Antibody Fv design against a maleylpyruvate isomerase N-terminal domain protein

The target is a maleylpyruvate isomerase N-terminal domain-containing protein from Actinomycetes, possibly just one domain of it. The site spans helices and adjoining loops, with hydrophobic side chains beside charged ones. All structures and binding outcomes here are computed, and none is measured.

Target sequence: MMIFGPAIDTRPLFPRERRALLDLLGSLDPRDWARPTVCPGWNVHDVVGHVLNDYLRRLSGSRDGHGGAIFVGDETLPAYLARTNEEFVRAIRQCSPQVMIELLAHLGPKLDAL

Starting Fv: VH: QVQLQESGPGLVKPSETLSLTCTVSGGSISSNGFDWGWIRQPPGKGLEWIGSIHYGGSANYNPSLKSRVTISVDTSKNQFSLKMNSMTAADTAVYYCAREEYIITISISSHLFMDADYWGQGTLVTVSS VL: QSALTQPPSVSGAPGQRVAISCTGSSAKSGGPLVVHWYQQLPRTAPKLLIYGNFKRASGVPDRFSGSQSGTSASLVITGLQPEDEADYFCQSYEYRTRISVFGTGTKVTVL

Predicted structure:
Amino acid sequence: MMIFGPAIDTRPLFPRERRALLDLLGSLDPRDWARPTVCPGWNVHDVVGHVLNDYLRRLSGSRDGHGGAIFVGDETLPAYLARTNEEFVRAIRQCSPQVMIELLAHLGPKLDAL
Amino acid sequence: QVQLQESGPGLVKPSETLSLTCTVSGGSISSNGFDWGWIRQPPGKGLEWIGSIHYGGSANYNPSLKSRVTISVDTSKNQFSLKMNSMTAADTAVYYCAREEYIITISISSHLFMDADYWGQGTLVTVSS
Amino acid sequence: QSALTQPPSVSGAPGQRVAISCTGSSAKSGGPLVVHWYQQLPRTAPKLLIYGNFKRASGVPDRFSGSQSGTSASLVITGLQPEDEADYFCQSYEYRTRISVFGTGTKVTVL
Repeated sequence: MMIFGPAIDTRPLFPRERRALLDLLGSLDPRDWARPTVCPGWNVHDVVGHVLNDYLRRLSGSRDGHGGAIFVGDETLPAYLARTNEEFVRAIRQCSPQVMIELLAHLGPKLDAL
Repeated sequence: QVQLQESGPGLVKPSETLSLTCTVSGGSISSNGFDWGWIRQPPGKGLEWIGSIHYGGSANYNPSLKSRVTISVDTSKNQFSLKMNSMTAADTAVYYCAREEYIITISISSHLFMDADYWGQGTLVTVSS
Repeated sequence: QSALTQPPSVSGAPGQRVAISCTGSSAKSGGPLVVHWYQQLPRTAPKLLIYGNFKRASGVPDRFSGSQSGTSASLVITGLQPEDEADYFCQSYEYRTRISVFGTGTKVTVL
């Protein structure tokens, strides 16, 4: 988890941990964002997009009580999560690294207030 | 399996320019996730990183050497090269080329680090009159 | 620029445990020290041994391990064997400046 590719922490980052993440992301150049990760099919940009999705889901779901995407057919919970995670990652590829960093920085303190 | 092999002259006169080439085999120099580096070791002494290059041409250099070092890449030959101007006796060393692997973690311990996971066998360069 | 200091030498008898420290200077980038370890057998190129403080490279025996605390890291060799007699170097990378630094090196002697 700590030394290989993107590890997706299921808990909100403490403020110090978020500052380290944002400092790292702000130091990356365009080549770094395209580098592969241990998550098959996801480069650095995709993994950061997935982290942003987690921020959005925690605020929208846990804080605001908004229902997420609808289960389709008879899909299991693991299949639902795999599908919705992949859908978001693909959609957020339109978003620049700078905008993703700004959103993480903006939303992070709101997670701390939960 | 990626392999790296240095080539170039073993003897260089003072004030002249060293030119070394590293040939990469068993893998592509254009692979994402890697850069290509030069490291040297004076006889009986420690390792000194010289610099690294991305296959697109972007390079980073050891600040102490930057004024006289140029690293370049030729993707069509699967090679990268080192030029070092104004050689002196202090530059006598074994010169290694290496593949540099970039690893990023995005977690509670976010970090970017780089290791040299494959090395060439090294080539001794002697600077003497 | 930041320096990585290692003891010049350590020694041990076959079967013993030896440890090699790698200590960063006061000019650190912030965050925990992350180092990689290389083994250099006589008249050979260095070989990656441990990366990211703790992870063994492919083919490296489990008697080699790494640890980290504060501005210091260590390479530990348990069950020391004659073939472990070599020079060992740590290395760190500062991603903000894109500069790599090697430690001063440690000679391990097997008695």

Numbering is sequential along each chain. Binder residues are marked VH or VL.

At the start, CDR-H3 lies against target L21, L24, L28, V44 and V47. VH D35 pairs with target R35, while VL R96 and R98 reach target D23, D29 and D32. Each round edits the baseline, meaning the best design so far.

Round 1. Flag on VH N60->D: predicted affinity gain. The CDR-H2 asparagine has no lasting contact with the target, whereas aspartate forms a salt bridge with target R31. Adding a negative charge with almost no change in size likely explains the gain. The edit joins the baseline.

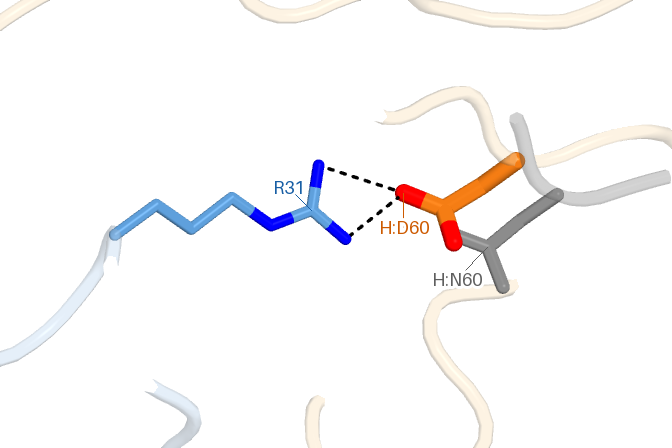
VH N60->D beside target R31, with the old side chain in gray, the new one in orange and target residues in blue. In every panel, a dashed line is a polar contact in that particular model; the text goes by what most predictions agree on, which may be fewer bonds.

Round 2. Benchmarked against the baseline, the VH Y102->R variant ranks lower for predicted binding. In CDR-H3, the tyrosine rests against target R35. Arginine pairs with target D32 instead, and the pose shifts. VH N32 loses its backbone hydrogen bond to target R35, VH I104 leaves target L24, and VL R98 loses its own bridge to target D32. The new charge seems to compete for an occupied partner while giving up useful ring packing. The edit is dropped.

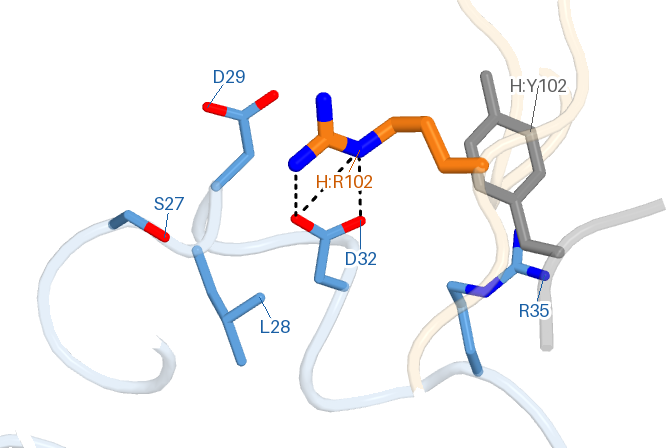
VH Y102->R with target S27, L28, D29, D32 and R35.

Round 3. Against the target, the variant with VH D35->E, VH I103->T and VL Y51->S is predicted to perform far worse than the baseline. It cannot be placed reliably. In the baseline, VH D35 in CDR-H1 bridges target R31 and R35, while VH I103 in CDR-H3 and framework VL Y51 make no steady contact. Glutamate may be too long for that pairing, or the other edits may undermine loop support. The causes cannot be separated, and none of the edits is kept.

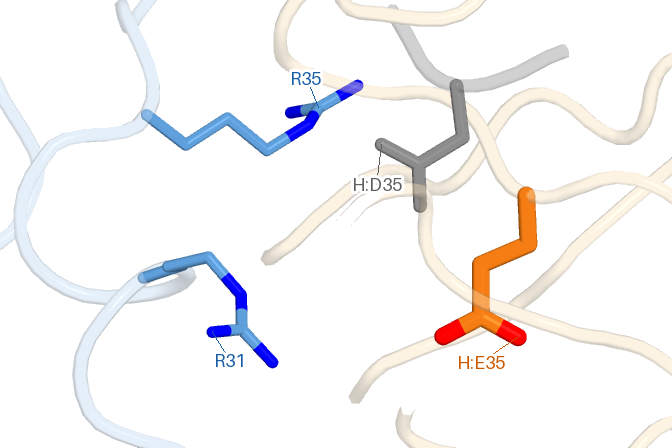
VH D35->E with target R31 and R35.

Round 4. Flag on VH Y102->K, I108->W and L112->Y: large predicted affinity loss. No dependable binding mode emerges. Before these CDR-H3 edits, VH Y102 contacts target R35, VH I108 contacts target E17, and VH L112 grazes target L24, L28 and D32. Lysine could repel target R35 and the new rings could crowd the loop, but no single edit can be blamed. The baseline stands.

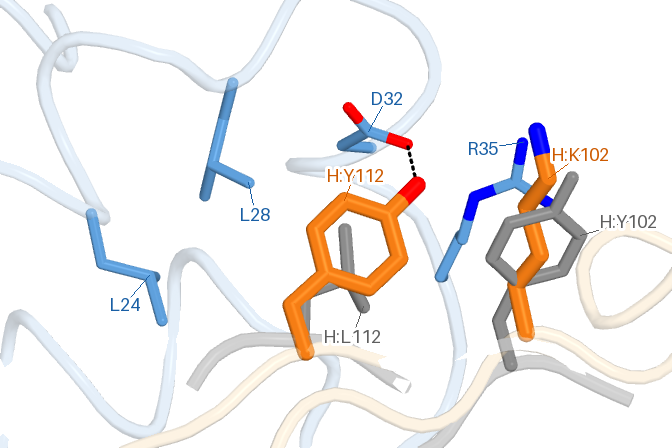
VH L112->Y and Y102->K with target L24, L28, D32 and R35.

Round 5. Compared with the baseline, the variant with VH Y102->W, VH S110->M and VL R98->N ranks far lower for predicted binding. Its placement is uncertain. The VH edits enlarge side chains already touching the target, at R35 for VH Y102 and at L21 and L24 for VH S110. The CDR-L3 edit removes the charge that pairs with target D29 and D32. Crowding, lost salt bridges or both may be responsible. All are discarded.

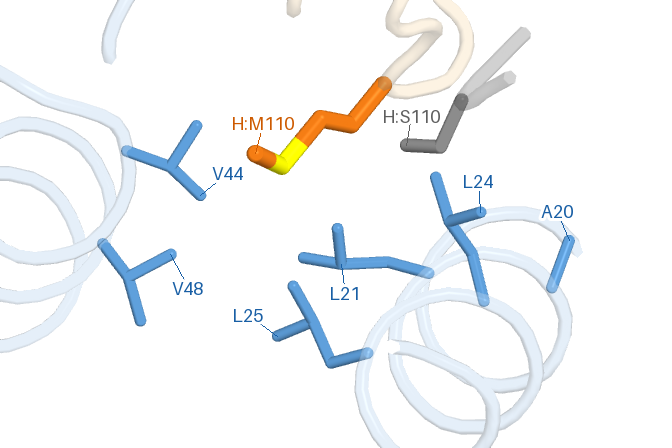
VH S110->M with target A20, L21, L24, L25, V44 and V48.

Round 6. Against the target, the VH H111->Y variant is expected to perform on par with the baseline. Either ring only brushes target L24, so this CDR-H3 position appears peripheral. Histidine stays.

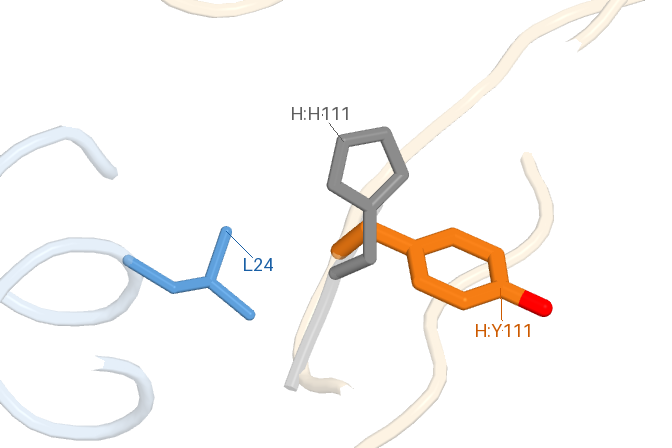
VH H111->Y with target L24.

Round 7. Flag on VH G33->A: predicted affinity gain. The CDR-H1 glycine makes only glancing contact with target R35 and P36. Alanine sets a methyl group against target P36, plausibly filling a small gap, and may also steady the loop. The edit is carried forward.

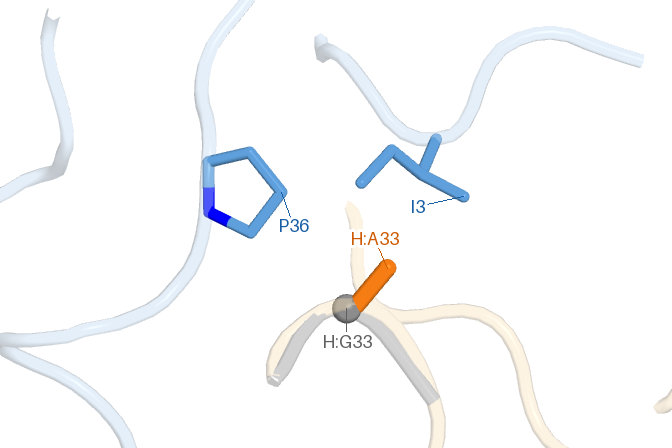
VH G33->A with target I3 and P36.

Round 8. Benchmarked against the baseline, the variant with VH F34->Y, Y102->F and L112->M ranks higher for predicted binding. VH Y34 in CDR-H1 skims target R35 as phenylalanine does, and also brushes target M1. VH F102 keeps a ring against the same arginine. VH M112 turns light contact into real packing with target L28 and D32, perhaps because an unbranched chain fits more easily. Meanwhile, VH I104 trades target L24 for R35. Credit belongs to the set, and all three edits enter the baseline.

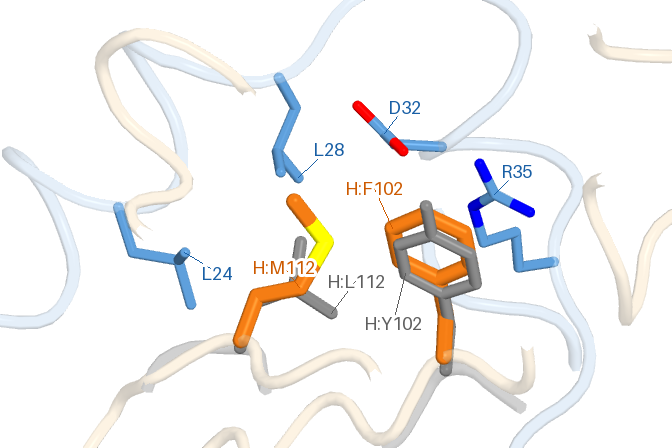
VH L112->M and Y102->F with target L24, L28, D32 and R35.

Round 9. Against the target, the variant with VH D35->S, VH S107->Q and VL R98->Q is predicted to perform far worse than the baseline. The model finds no trustworthy pose. The edits remove the charges that pair VH D35 with target R31 and R35, and VL R98 with target D29 and D32. VH S107 in CDR-H3 only grazes target P6, D9 and L13 beforehand. Lost charge pairing is a likely cause, though it is not isolated. Nothing is kept.

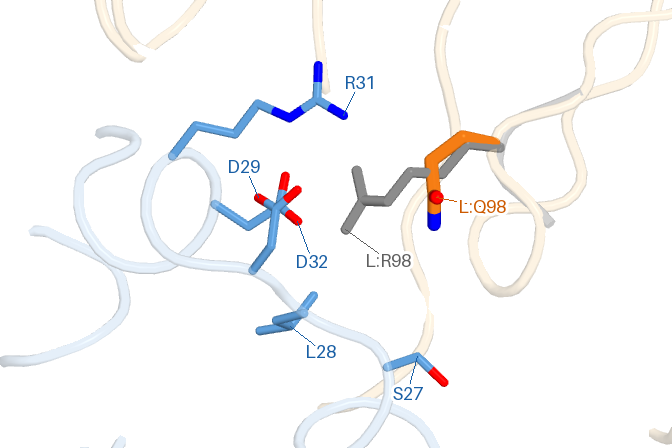
VL R98->Q, with the variant overlaid on the earlier design's pose, near target S27, L28, D29, R31 and D32.

Round 10. Flag on VH D35->M: large predicted affinity loss. Methionine lies against target R31 but cannot replace the salt bridges to target R31 and R35. VH I104 also loses contact with target R35. New hydrogen bonds from VH S58 to target R31, and packing of VL R98 against target D29, do not compensate. This lone edit suggests that the aspartate is an anchor, consistent with rounds 3 and 9. Aspartate stays.

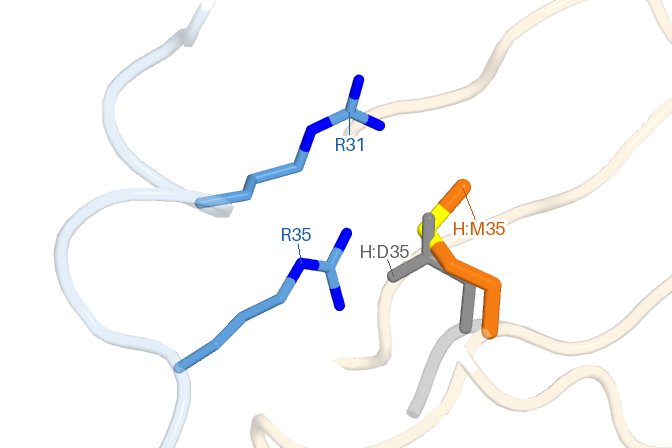
VH D35->M with target R31 and R35.

Round 11. Compared with the baseline, the variant with VH S107->G, VH I108->P and VL Y95->R ranks higher for predicted binding. In CDR-L3, arginine keeps the tyrosine's packing against target L24 and S27, adding a salt bridge to target D23 and a hydrogen bond to target S27. VH G107 only brushes target L13, while VH P108 rests against it, replacing the isoleucine's contact with target E17. Glycine and proline may favor a turn here.

Elsewhere, VL R96 regains its bridge to target D23, VH S58 leaves target R31, and VL R98 loses its hydrogen bond to the target S27 backbone. The edits cannot be credited separately, and all join the baseline.

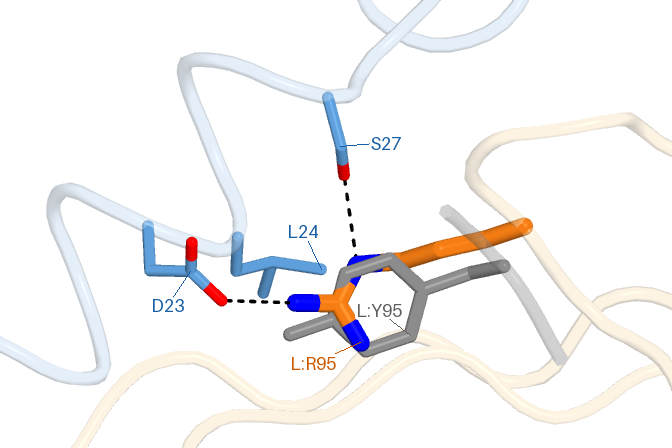
VL Y95->R with target D23, L24 and S27.

Round 12. Against the target, the VH Y34->F variant is expected to perform on par with the baseline. Both rings just skim target R35, and a new backbone hydrogen bond between VH I104 and target V38 brings no clear benefit. This reversal suggests that the hydroxyl added in round 8 matters little. Tyrosine stays.

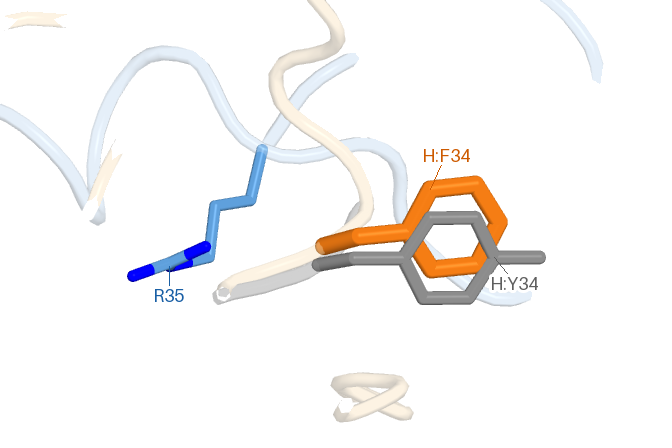
VH Y34->F with target R35.

Round 13. Flag on VL Y93->F: predicted no-op for affinity. Neither ring at this CDR-L3 position holds a contact with the target, so the hydroxyl seems dispensable. VH S58 returns to target R31 without evident effect. The baseline is unchanged.

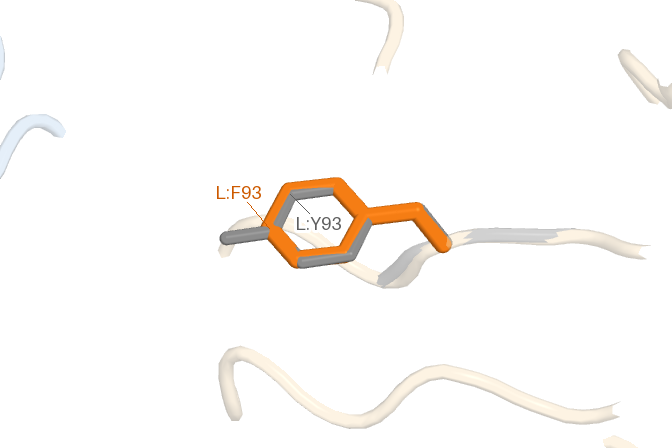
VL Y93->F, with no target residue close enough to draw.

Round 14. Benchmarked against the baseline, the VH S109->T variant ranks about equally for predicted binding. Neither side chain engages the target from this CDR-H3 position. VH I104 gains contacts with target T37 and the V38 backbone, and VH I106 with target V44. These contacts do not explain the flat result. Serine stays.

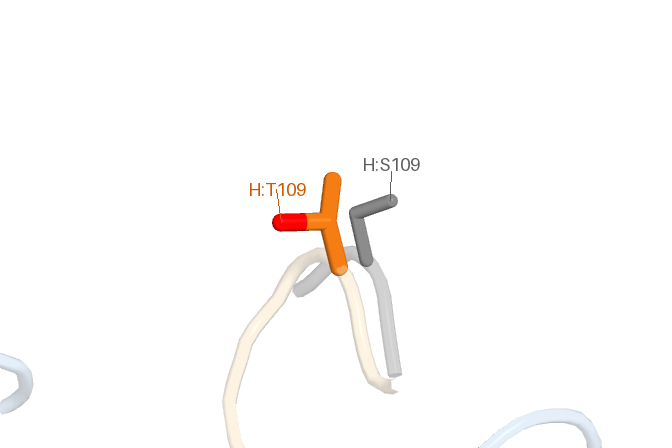
VH S109->T, with no target residue close enough to draw.

The best design is the round 11 variant, with a confidently modelled interface and far better predicted binding than the start. It carries VH G33->A, F34->Y, N60->D, Y102->F, S107->G, I108->P and L112->M, plus VL Y95->R.

Final Fv: VH: QVQLQESGPGLVKPSETLSLTCTVSGGSISSNAYDWGWIRQPPGKGLEWIGSIHYGGSADYNPSLKSRVTISVDTSKNQFSLKMNSMTAADTAVYYCAREEFIITIGPSSHMFMDADYWGQGTLVTVSS VL: QSALTQPPSVSGAPGQRVAISCTGSSAKSGGPLVVHWYQQLPRTAPKLLIYGNFKRASGVPDRFSGSQSGTSASLVITGLQPEDEADYFCQSYERRTRISVFGTGTKVTVL

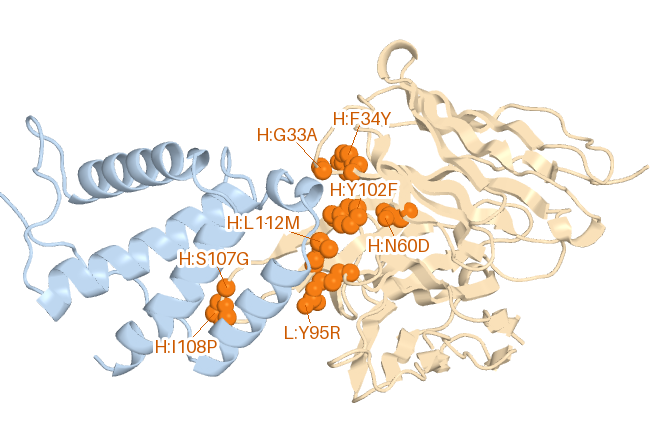
The final complex, with the target in pale blue, the binder in pale orange and side chains that differ from the start as orange spheres.

The predictions favor a binder that matches both charged parts of the site. Aspartates at VH 35 and 60 meet target R31, with VH D35 also holding target R35. Arginines at VL 95 and 96 meet target D23, and VL R98 meets target D32.

Close nonpolar packing completes the interface: alanine at VH 33 against target P36, phenylalanine at VH 102 against target R35, and isoleucines at VH 104 and 106 against target V44, L21 and V47. VH P108 and M112 cover target L13 and L28, though each is tested only alongside other edits.

The predictions argue against replacing VH D35 or putting a positive charge at VH 102. Less certainly, they disfavor neutralizing VL R98 or adding bulk at VH 108 and 110. Conservative swaps at VH 34, 109 and 111 and VL 93 offer little predicted benefit.